The starting design was an antibody Fv docked against a DUF4325 domain-containing protein from the Parcubacteria group. All structures and binding effects here were model predictions, which experiments might contradict.

Target: MGKTFIFNKERRGFYERMFRGINFLNFMIIELKKFGLTLTSRDDGREALAAFKPSLNNVSEHETIEIHFSGVNTFSPSWGDEFITPLFQIFGERLILVDMNNLSVQATINLLERIHKIKFNVA

Starting design: VH: QVQLQQSDAELVKPGASVKISCKASGYTFTSHLLHWVKQKPEQGLEWIGYIYPRNGKTKYNEKFKGKATLTADKSSSTAYMQLNSLTSEDSAVYFCKMSGHAYWGQGTTLTVSS VL: DIVMTQSQKFMSTSLGNRVSVTCKASQNVMGFLAWFQQKPGQSPKTLIYSASKRYSGVPDRFTGSGSGTDFTLTINNVQSEDLAEYFCQQSLFFPYTFGGGTKLEIK

Predicted starting complex, target first:
């Protein structure tokens, strides 16, 4: 399907343009709502991480990264496993999950913790 | 350069409370978890908990719930740990520590003595 | 709670030698293990994080290895300034827990 290939390529470019507008001078904050309000596709989660990875080249070894869930309506284990899980492998205790009031977000994070036998820092 | 400057040593009586401060400079105070650690001679190190200064959220080691209360003042970039109902078991050196891998305060010695 | 065991409380060595400090976790902590150095009268300082990554400014004679439950800090070419206590910490599960420490003496 040509639309699926074209869609994925356009999605990556869209995410990259959004990250270029983010100021990282003081700290690393990722607002997940900028990827969309319904975050359920494994492929989209993978593409979101790939678009974000170049921004990691400038992060010092003591910097934290904050993942903000404010505004996200739906967050699935598939999307989370492609984005959150690899970031935890890189940052460990320096990864902070923020604004997890949404029940879909809470359920997904709890599942990822059980599946991977880890505990995230939640603020 | 990052610095965590803790308040001076304390000598207090059993049953009292104490509030130890940790003033941060050289980094964005609100962007890092700040941890507290207890060290007793011959007993090693114990993690007390952390505070996230941006929103005041805390996580505690169950052993220290009710004993320790963590707070932060964003305007002064200062974190606080209050220890209540002090006993001789609370005599220790207490450290604040920035999250990640880098920076510890100099420690605050607490002596609880009748 | 995850118990971090450093079975060697004391180690003695000579300048230039190689020493290895061990740390065993009671459960799999993957690679979320740090090593700290504490010199007498000082605060701890981070040597190794993520099991094997040296913190900036740490001499390359310090190396960390292991994953899961068994971890080793190796000090090659021991120097006089390496007189200190060394301890590990896991940061995968709450509460975070430390090893009991290993005091290194230089003959």
């Amino acid at each position: 399907m040509g639309k699926t290939f074209i869609f994925n390529k356009e999605r990556r470019g869209f995410y990259e343009r959004m990250f270029r507008g983010i100021n990282f001078l003081n700290f690393m904050i990722i607002e997940l709502k900028k990827f969309g309000l319904t975050l359920t596709s494994r492929d989209d989660g993978r593409e979101a991480l790939a678009a974000f990875k170049p921004s990691l080249n400038n992060v010092s070894e003591h910097e934290t990264i904050e993942i903000h869930f404010s505004g996200v309506n739906t967050f699935s284990p598939s999307w989370g496993d492609e984005f959150i899980t690899p970031l935890f492998q890189i940052f460990g205790e320096r990864l902070i999950l923020v604004d997890m009031n949404n029940l879909s977000v809470q359920a997904t994070i709890n599942l990822l913790e059980r599946i991977h036998k880890i505990k995230f820092n939640v603020a | 350069q990052v610095q965590l400057q803790q308040s001076d040593a304390e000598l207090v009586k059993p049953g009292a409370s104490v509030k130890i401060s940790c003033k941060a400079s050289g980094y964005t105070f609100t962007s890092h978890l700040l941890h507290w650690v207890k060290q007793k001679p011959e007993q090693g190190l114990e993690w007390i908990g952390y505070i996230y200064p941006r929103n005041g959220k805390t996580k505690y080691n169950e052993k220290f719930k009710g004993k320790a209360t963590l707070t932060a003042d964003k305007s002064s970039s200062t974190a606080y740990m209050q220890l209540n109902s002090l006993t001789s078991e609370d005599s220790a050196v207490y450290f604040c520590k920035m999250s990640g891998h880098a920076y510890w305060g100099q420690g605050t010695t607490l002596t609880v003595s009748s | 709670d995850i118990v971090m065991t450093q079975s060697q409380k004391f180690m003695s060595t000579s300048l230039g030698n190689r020493v290895s400090v061990t740390c065993k976790a009671s459960q799999n902590v993957m690679g979320f293990l740090a090593w700290f150095q504490q010199k007498p009268g000082q605060s701890p300082k981070t040597l190794i994080y993520s099991a094997s990554k040296r913190y900036s400014g740490v001499p390359d004679r310090f190396t960390g290895s292991g994953s899961g439950t068994d971890f080793t800090l190796t000090i090659n070419n021991v120097q006089s300034e390496d007189l200190a206590e060394y301890f590990c910490q896991q940061s995968l599960f709450f509460p975070y827990t430390f090893g009991g420490g290993t005091k290194l003496e230089i003959k």

Heavy- and light-chain residues carry H: and L:, target residues have no prefix, and numbering is sequential along each chain. The heavy chain lay across strand residues F27, T64, E66 and I96. The light chain covered helical F88 and loop residues E61, E93 and K117 through N121. Each variant was built on and compared with the template, the best design so far.

## Variant 1

H:N55D with L:S91R was predicted to weaken binding greatly. H:N55 had grazed A123, and L:S91 had rested against E93. Arginine might have complemented that glutamate, but no reliable pose emerged to show what either substitution did.

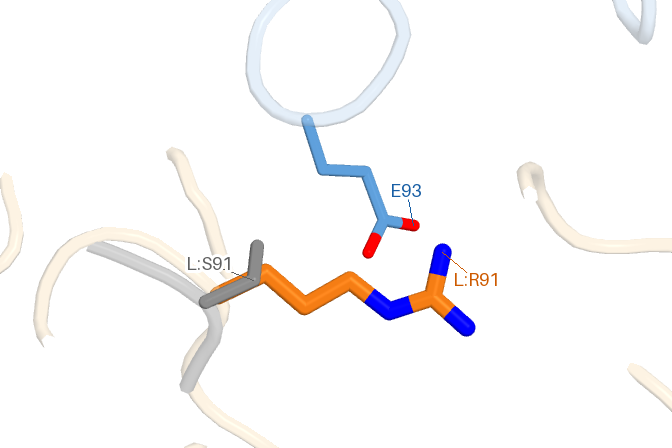
L:S91R beside E93, overlaid on the template's pose, with the old side chain gray, the new one orange and the target blue. The close-ups each come from a single predicted structure, whose polar contacts are dashed; only those that persist from model to model count as bonds in the text.

## Variant 2

For H:Y52S with H:G100Q, the computed call was sharply down. H:Y52 had hydrogen-bonded to E66 and covered I96 and A123, while H:G100 lay near E93 and R94. The pose became uncertain; losing the ring or crowding the glycine site could have been responsible.

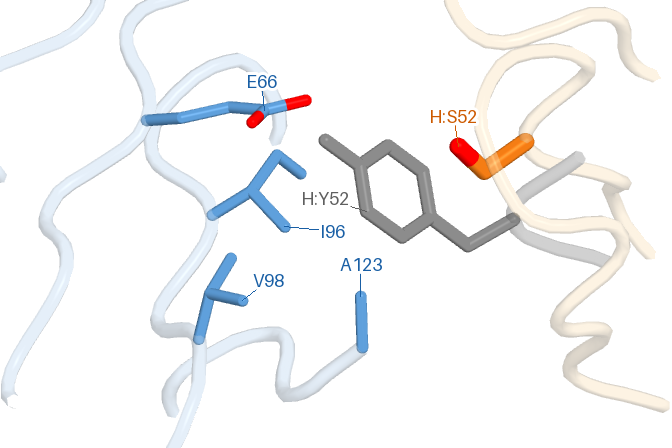
H:Y52S with target residues E66, I96, V98 and A123.

## Variant 3

H:S99G, H:Y103W, L:S91P and L:Y96R together seemed to hurt predicted binding badly. The original residues had brushed T64, contacted H62, touched E93 and hydrogen-bonded to N121, respectively. Without a dependable pose, the loss could not be traced to any one substitution.

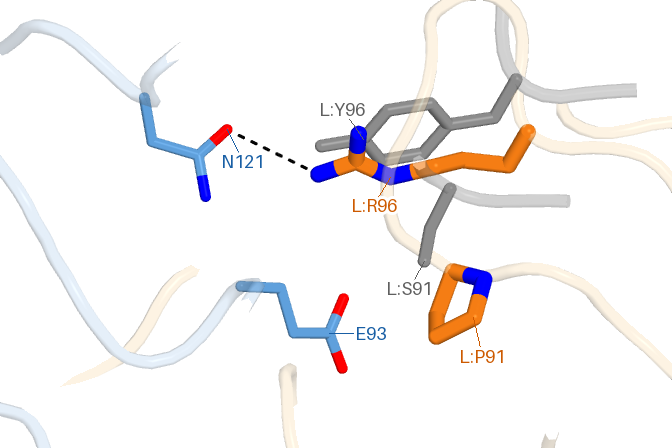
L:Y96R and L:S91P with E93 and N121.

## Variant 4

The model returned severely impaired binding for H:G100W, L:M30H, L:F32I and L:F93E, and could not place the complex confidently. L:M30 had skimmed H116 and I118, L:F32 had met F88 and G92, and L:F93 had leaned on K117. Both variants enlarging H:G100 fared poorly, suggesting limited room there, though neither changed it alone.

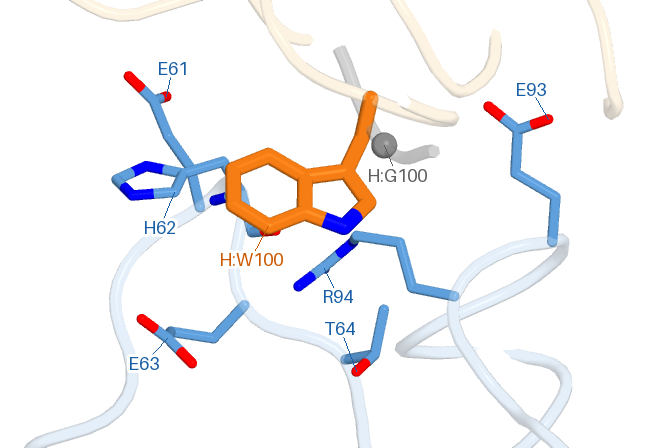
H:G100W overlaid on the template's pose, near E61 through T64, E93 and R94.

## Variant 5

L:F94H was predicted to strengthen binding greatly, and became the template. In CDR-L3, phenylalanine had contacted K119. Histidine kept that contact and also packed against and hydrogen-bonded to N121, so a ring with polar nitrogens apparently suited the neighboring amide. Elsewhere, L:F32 reached Q89 and L:Y96 reached E93.

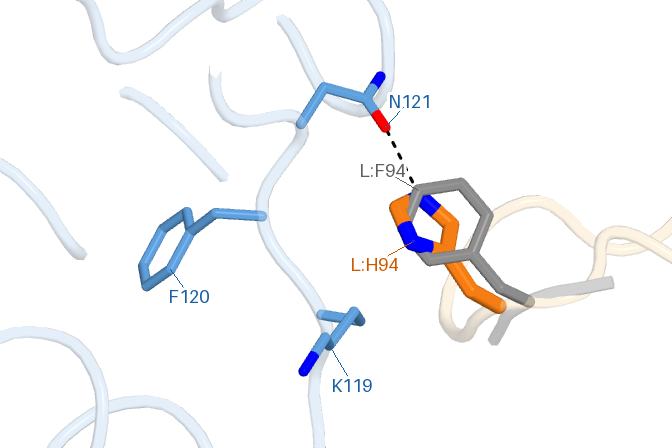
L:F94H with K119, F120 and N121.

## Variant 6

For H:S31P, H:Y50A, L:Y49F and L:S91K, the computed call was down. H:P31 kept its contacts with F27 and T64, L:F49 still met E61, and L:K91 formed a salt bridge with E93. However, H:A50 gave up the tyrosine's packing on N121 and hydrogen bond to the V122 backbone, which may have outweighed the new charge pair.

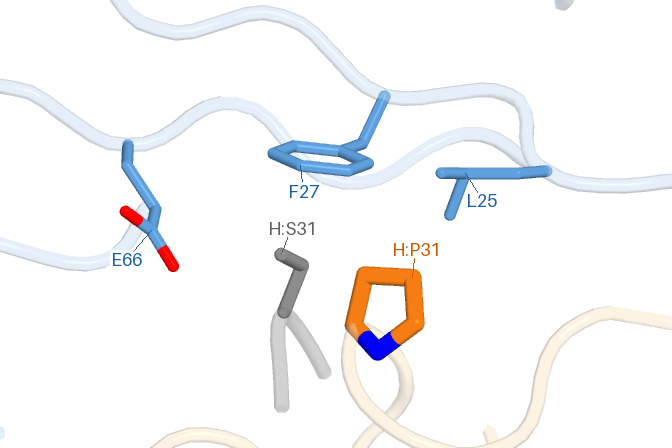
H:S31P with L25, F27 and E66.

## Variant 7

H:T28S, H:L33Q, H:R54K and L:Y55F seemed to hurt predicted binding considerably. H:S28 lost F27, L:F55 kept E61 but lost H62, and H:K54 preserved the salt bridge to E66. H:Q33 traded leucine's packing on I96 and N121 for a hydrogen bond to the E93 backbone, while H:Y50 shifted its hydrogen bond from V122 to N121. Lost nonpolar packing was a plausible cause.

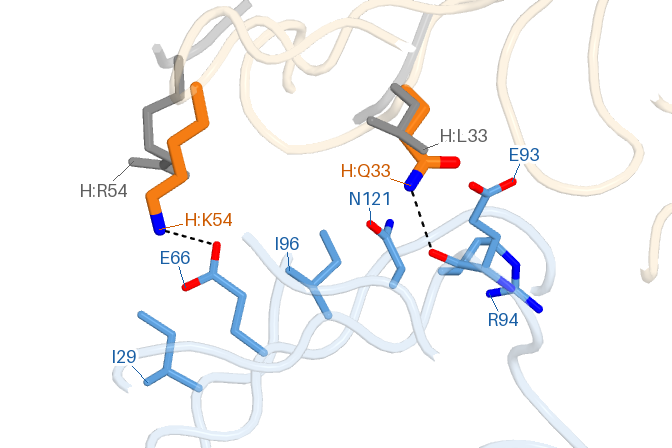
H:L33Q and H:R54K near E66, E93, I96 and N121, with the old binder overlaid on the new pose.

## Variant 8

The model returned improved binding for H:S31H with H:S99T, and both entered the template. H:H31 retained serine's F27 contact and backbone hydrogen bond to T64, and its longer side chain hydrogen-bonded to E66. H:T99 bonded to the E93 backbone, where serine had only brushed T64. Together these gains apparently outweighed the loss of H:R54's salt bridge to E66.

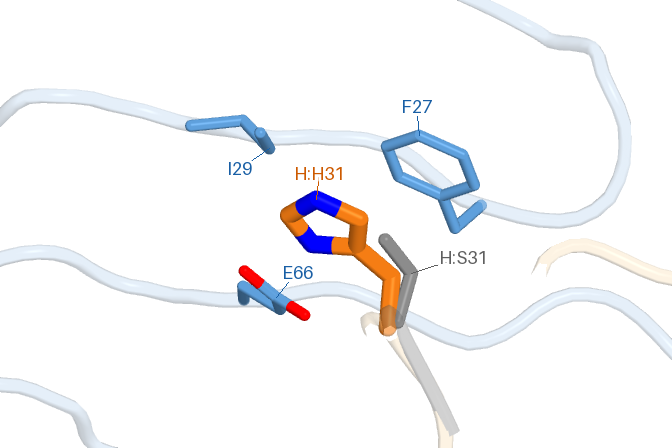
H:S31H with F27, I29 and E66.

## Variant 9

H:R54K, H:Y103E, L:F32M and L:S91D were predicted to leave binding about as it was, so the template stayed. H:K54 lost a marginal touch on H68, and H:E103 let go of H62. L:M32 covered F88, Q89 and G92 as phenylalanine had. L:D91 put a negative charge beside E93, and the contacts did not explain why this was tolerated.

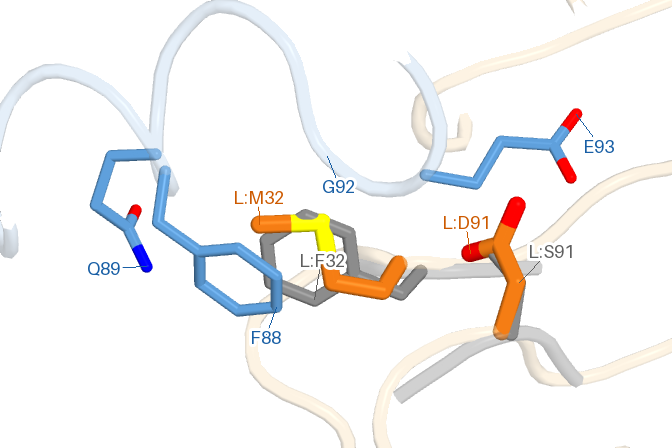
L:F32M and L:S91D with F88, Q89, G92 and E93.

## Variant 10

For H:Y52F, H:H101G, L:M30Q and L:L92V, the computed call was up, and all were carried forward. H:F52 lost the hydrogen bond to E66 but kept its packing and added I96, consistent with the ring mattering more than the hydroxyl. H:G101 lay near E61 and H62, whereas histidine had grazed E93.

L:Q30 replaced methionine's faint contacts with a hydrogen bond to the H116 backbone. L:V92 lost F88 but retained I118 and the backbone pairing with K119. The credit belonged to the set as a whole.

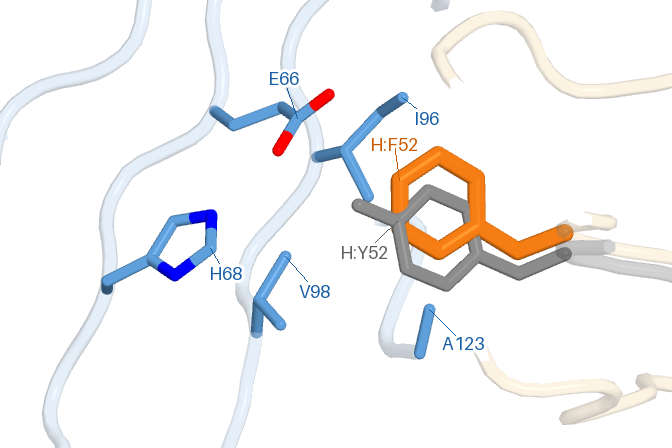
H:Y52F with E66, H68, I96, V98 and A123.

## Variant 11

L:F93W seemed neutral in the prediction and was not kept. Tryptophan added K117 to phenylalanine's contacts with I118 and K119, but the extra surface brought no evident benefit.

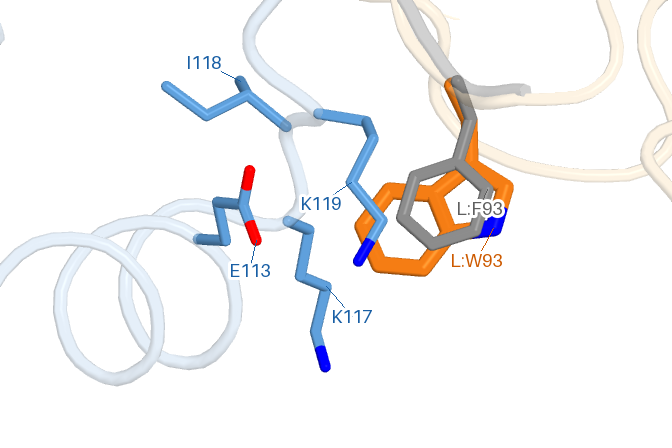
L:F93W with E113, K117, I118 and K119.

## Variant 12

The model returned essentially unaltered binding for H:T28A, and threonine stayed. Alanine still touched F27, suggesting that this CDR-H1 contact did not need a hydroxyl.

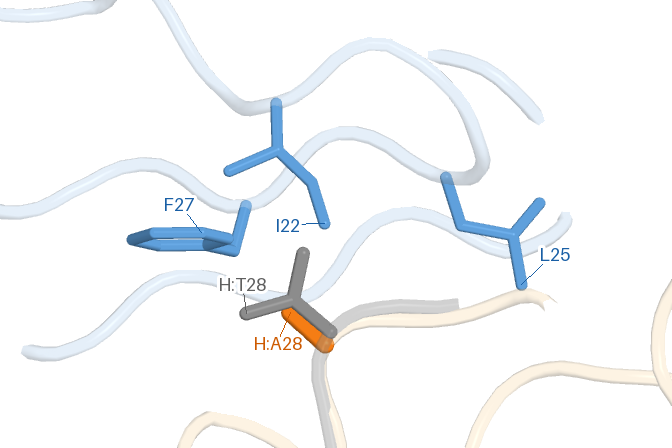
H:T28A with I22, L25 and F27.

## Variant 13

L:F32H was predicted to leave binding roughly unchanged and was set aside. Histidine held F88 and Q89 but lost G92, while H:F52 slipped off V98. This helical patch apparently accepted a more polar ring.

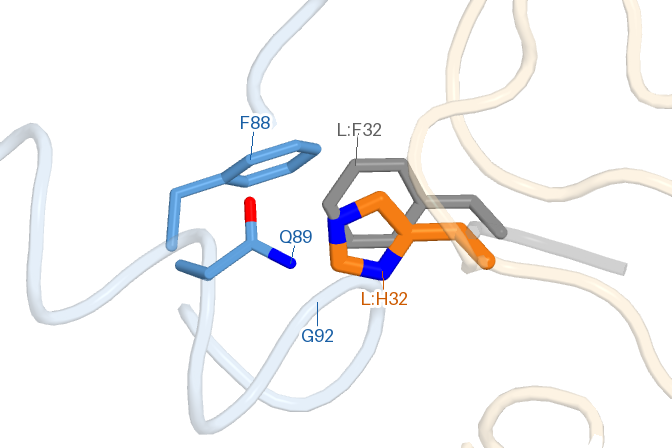
L:F32H with F88, Q89 and G92.

## Variant 14

For H:L33S, H:T99W, L:F32Y and L:S56T, the computed call was steeply down, with no trustworthy pose. H:L33 had covered I96 and N121, H:T99 had met E93 and R94, L:F32 had lain against F88, Q89 and G92, and L:S56 had hydrogen-bonded to E61. As in variant 7, a polar replacement for H:L33 accompanied a large loss, although tryptophan might also have crowded CDR-H3.

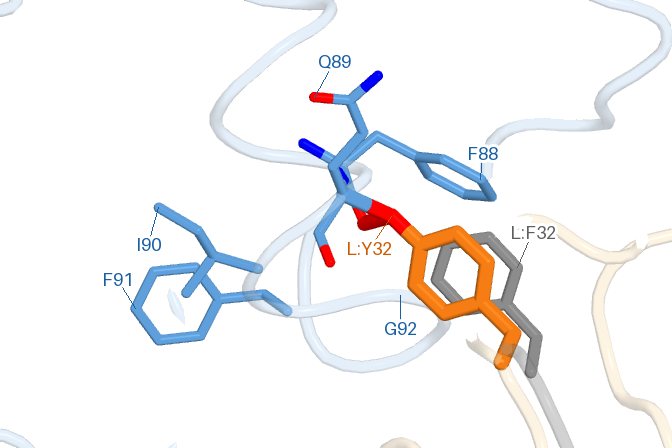
L:F32Y with target residues F88 through G92.

## Variant 15

H:R54K alone seemed neutral in the prediction and was not adopted. Arginine had only skimmed E66, H68 and V98, and lysine similarly skimmed I29, E66 and H68. H:F52 lost V98 without apparent cost.

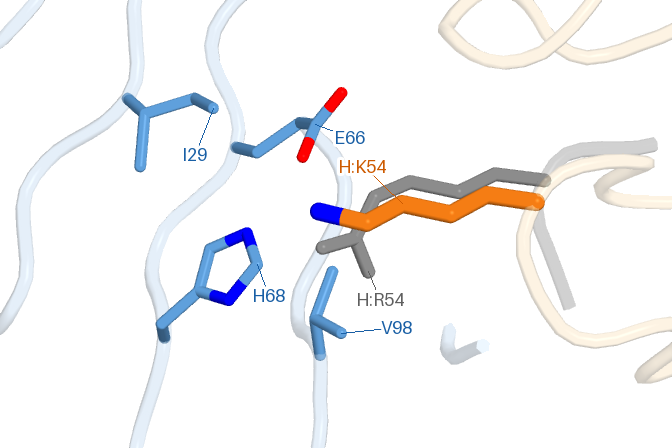
H:R54K with I29, E66, H68 and V98.

## Variant 16

The model returned little change in binding for H:H32V with H:R54A, leaving the template in place. H:V32 lost histidine's hydrogen bond to the N26 backbone and only grazed T64. H:A54 made no steady contact, and H:T99's packing on E93 and R94 disappeared. These contacts appeared dispensable here.

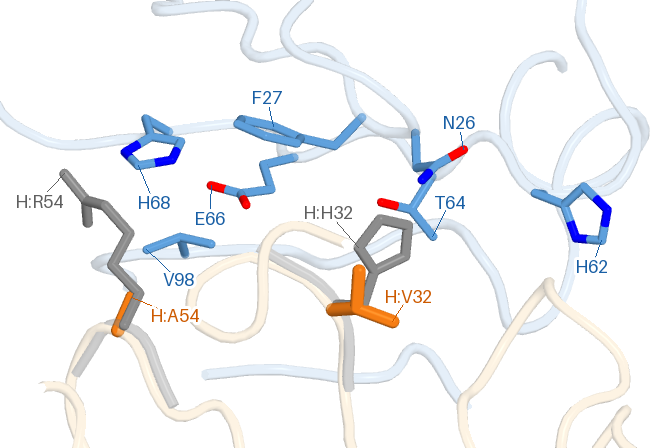
H:H32V and H:R54A with N26, F27, H62, T64, E66, H68 and V98.

## What the predictions favored

The best design was variant 10, predicted to bind far better than the start, with a confidently modelled interface. It carried H:S31H, H:Y52F, H:S99T, H:H101G, L:M30Q, L:L92V and L:F94H.

Final design: VH: QVQLQQSDAELVKPGASVKISCKASGYTFTHHLLHWVKQKPEQGLEWIGYIFPRNGKTKYNEKFKGKATLTADKSSSTAYMQLNSLTSEDSAVYFCKMTGGAYWGQGTTLTVSS VL: DIVMTQSQKFMSTSLGNRVSVTCKASQNVQGFLAWFQQKPGQSPKTLIYSASKRYSGVPDRFTGSGSGTDFTLTINNVQSEDLAEYFCQQSVFHPYTFGGGTKLEIK

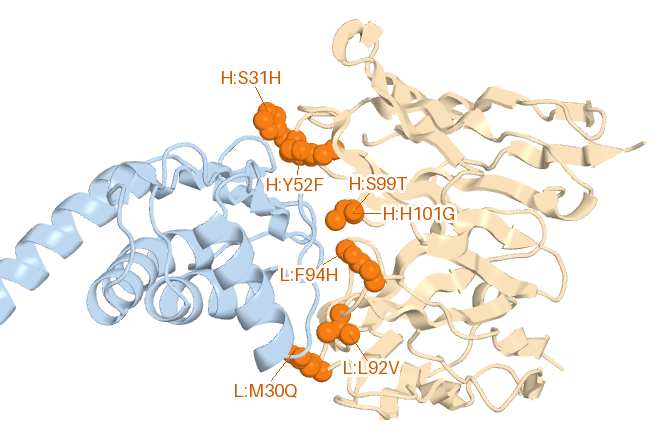
The final complex, with the target pale blue, the binder pale orange and substituted side chains as orange spheres.

The predictions favored a binder that engaged the K119–V122 loop. Histidine at L:94, bonding to N121, gave the only gain isolated to one substitution. The tyrosines H:Y50 and L:Y96 and the backbone of L:92 also held this loop.

Over the strands, the favored design placed leucine at H:33 against I96, an aromatic ring at H:52 against I96 and V98, and histidine at H:31 against E66. It kept CDR-H3 compact with H:T99, H:G100 and H:G101, and offered hydrogen bonds from L:Q30 to H116 and L:S56 to E61. Phenylalanine, methionine or histidine served at L:32, and H:54 needed no charge.

The changes to avoid, all inferred from combined substitutions, were bulk at H:99 or H:100, polar residues at H:33, removal of the ring at H:50 or H:52, and a positive charge at L:91, despite the nearby E93.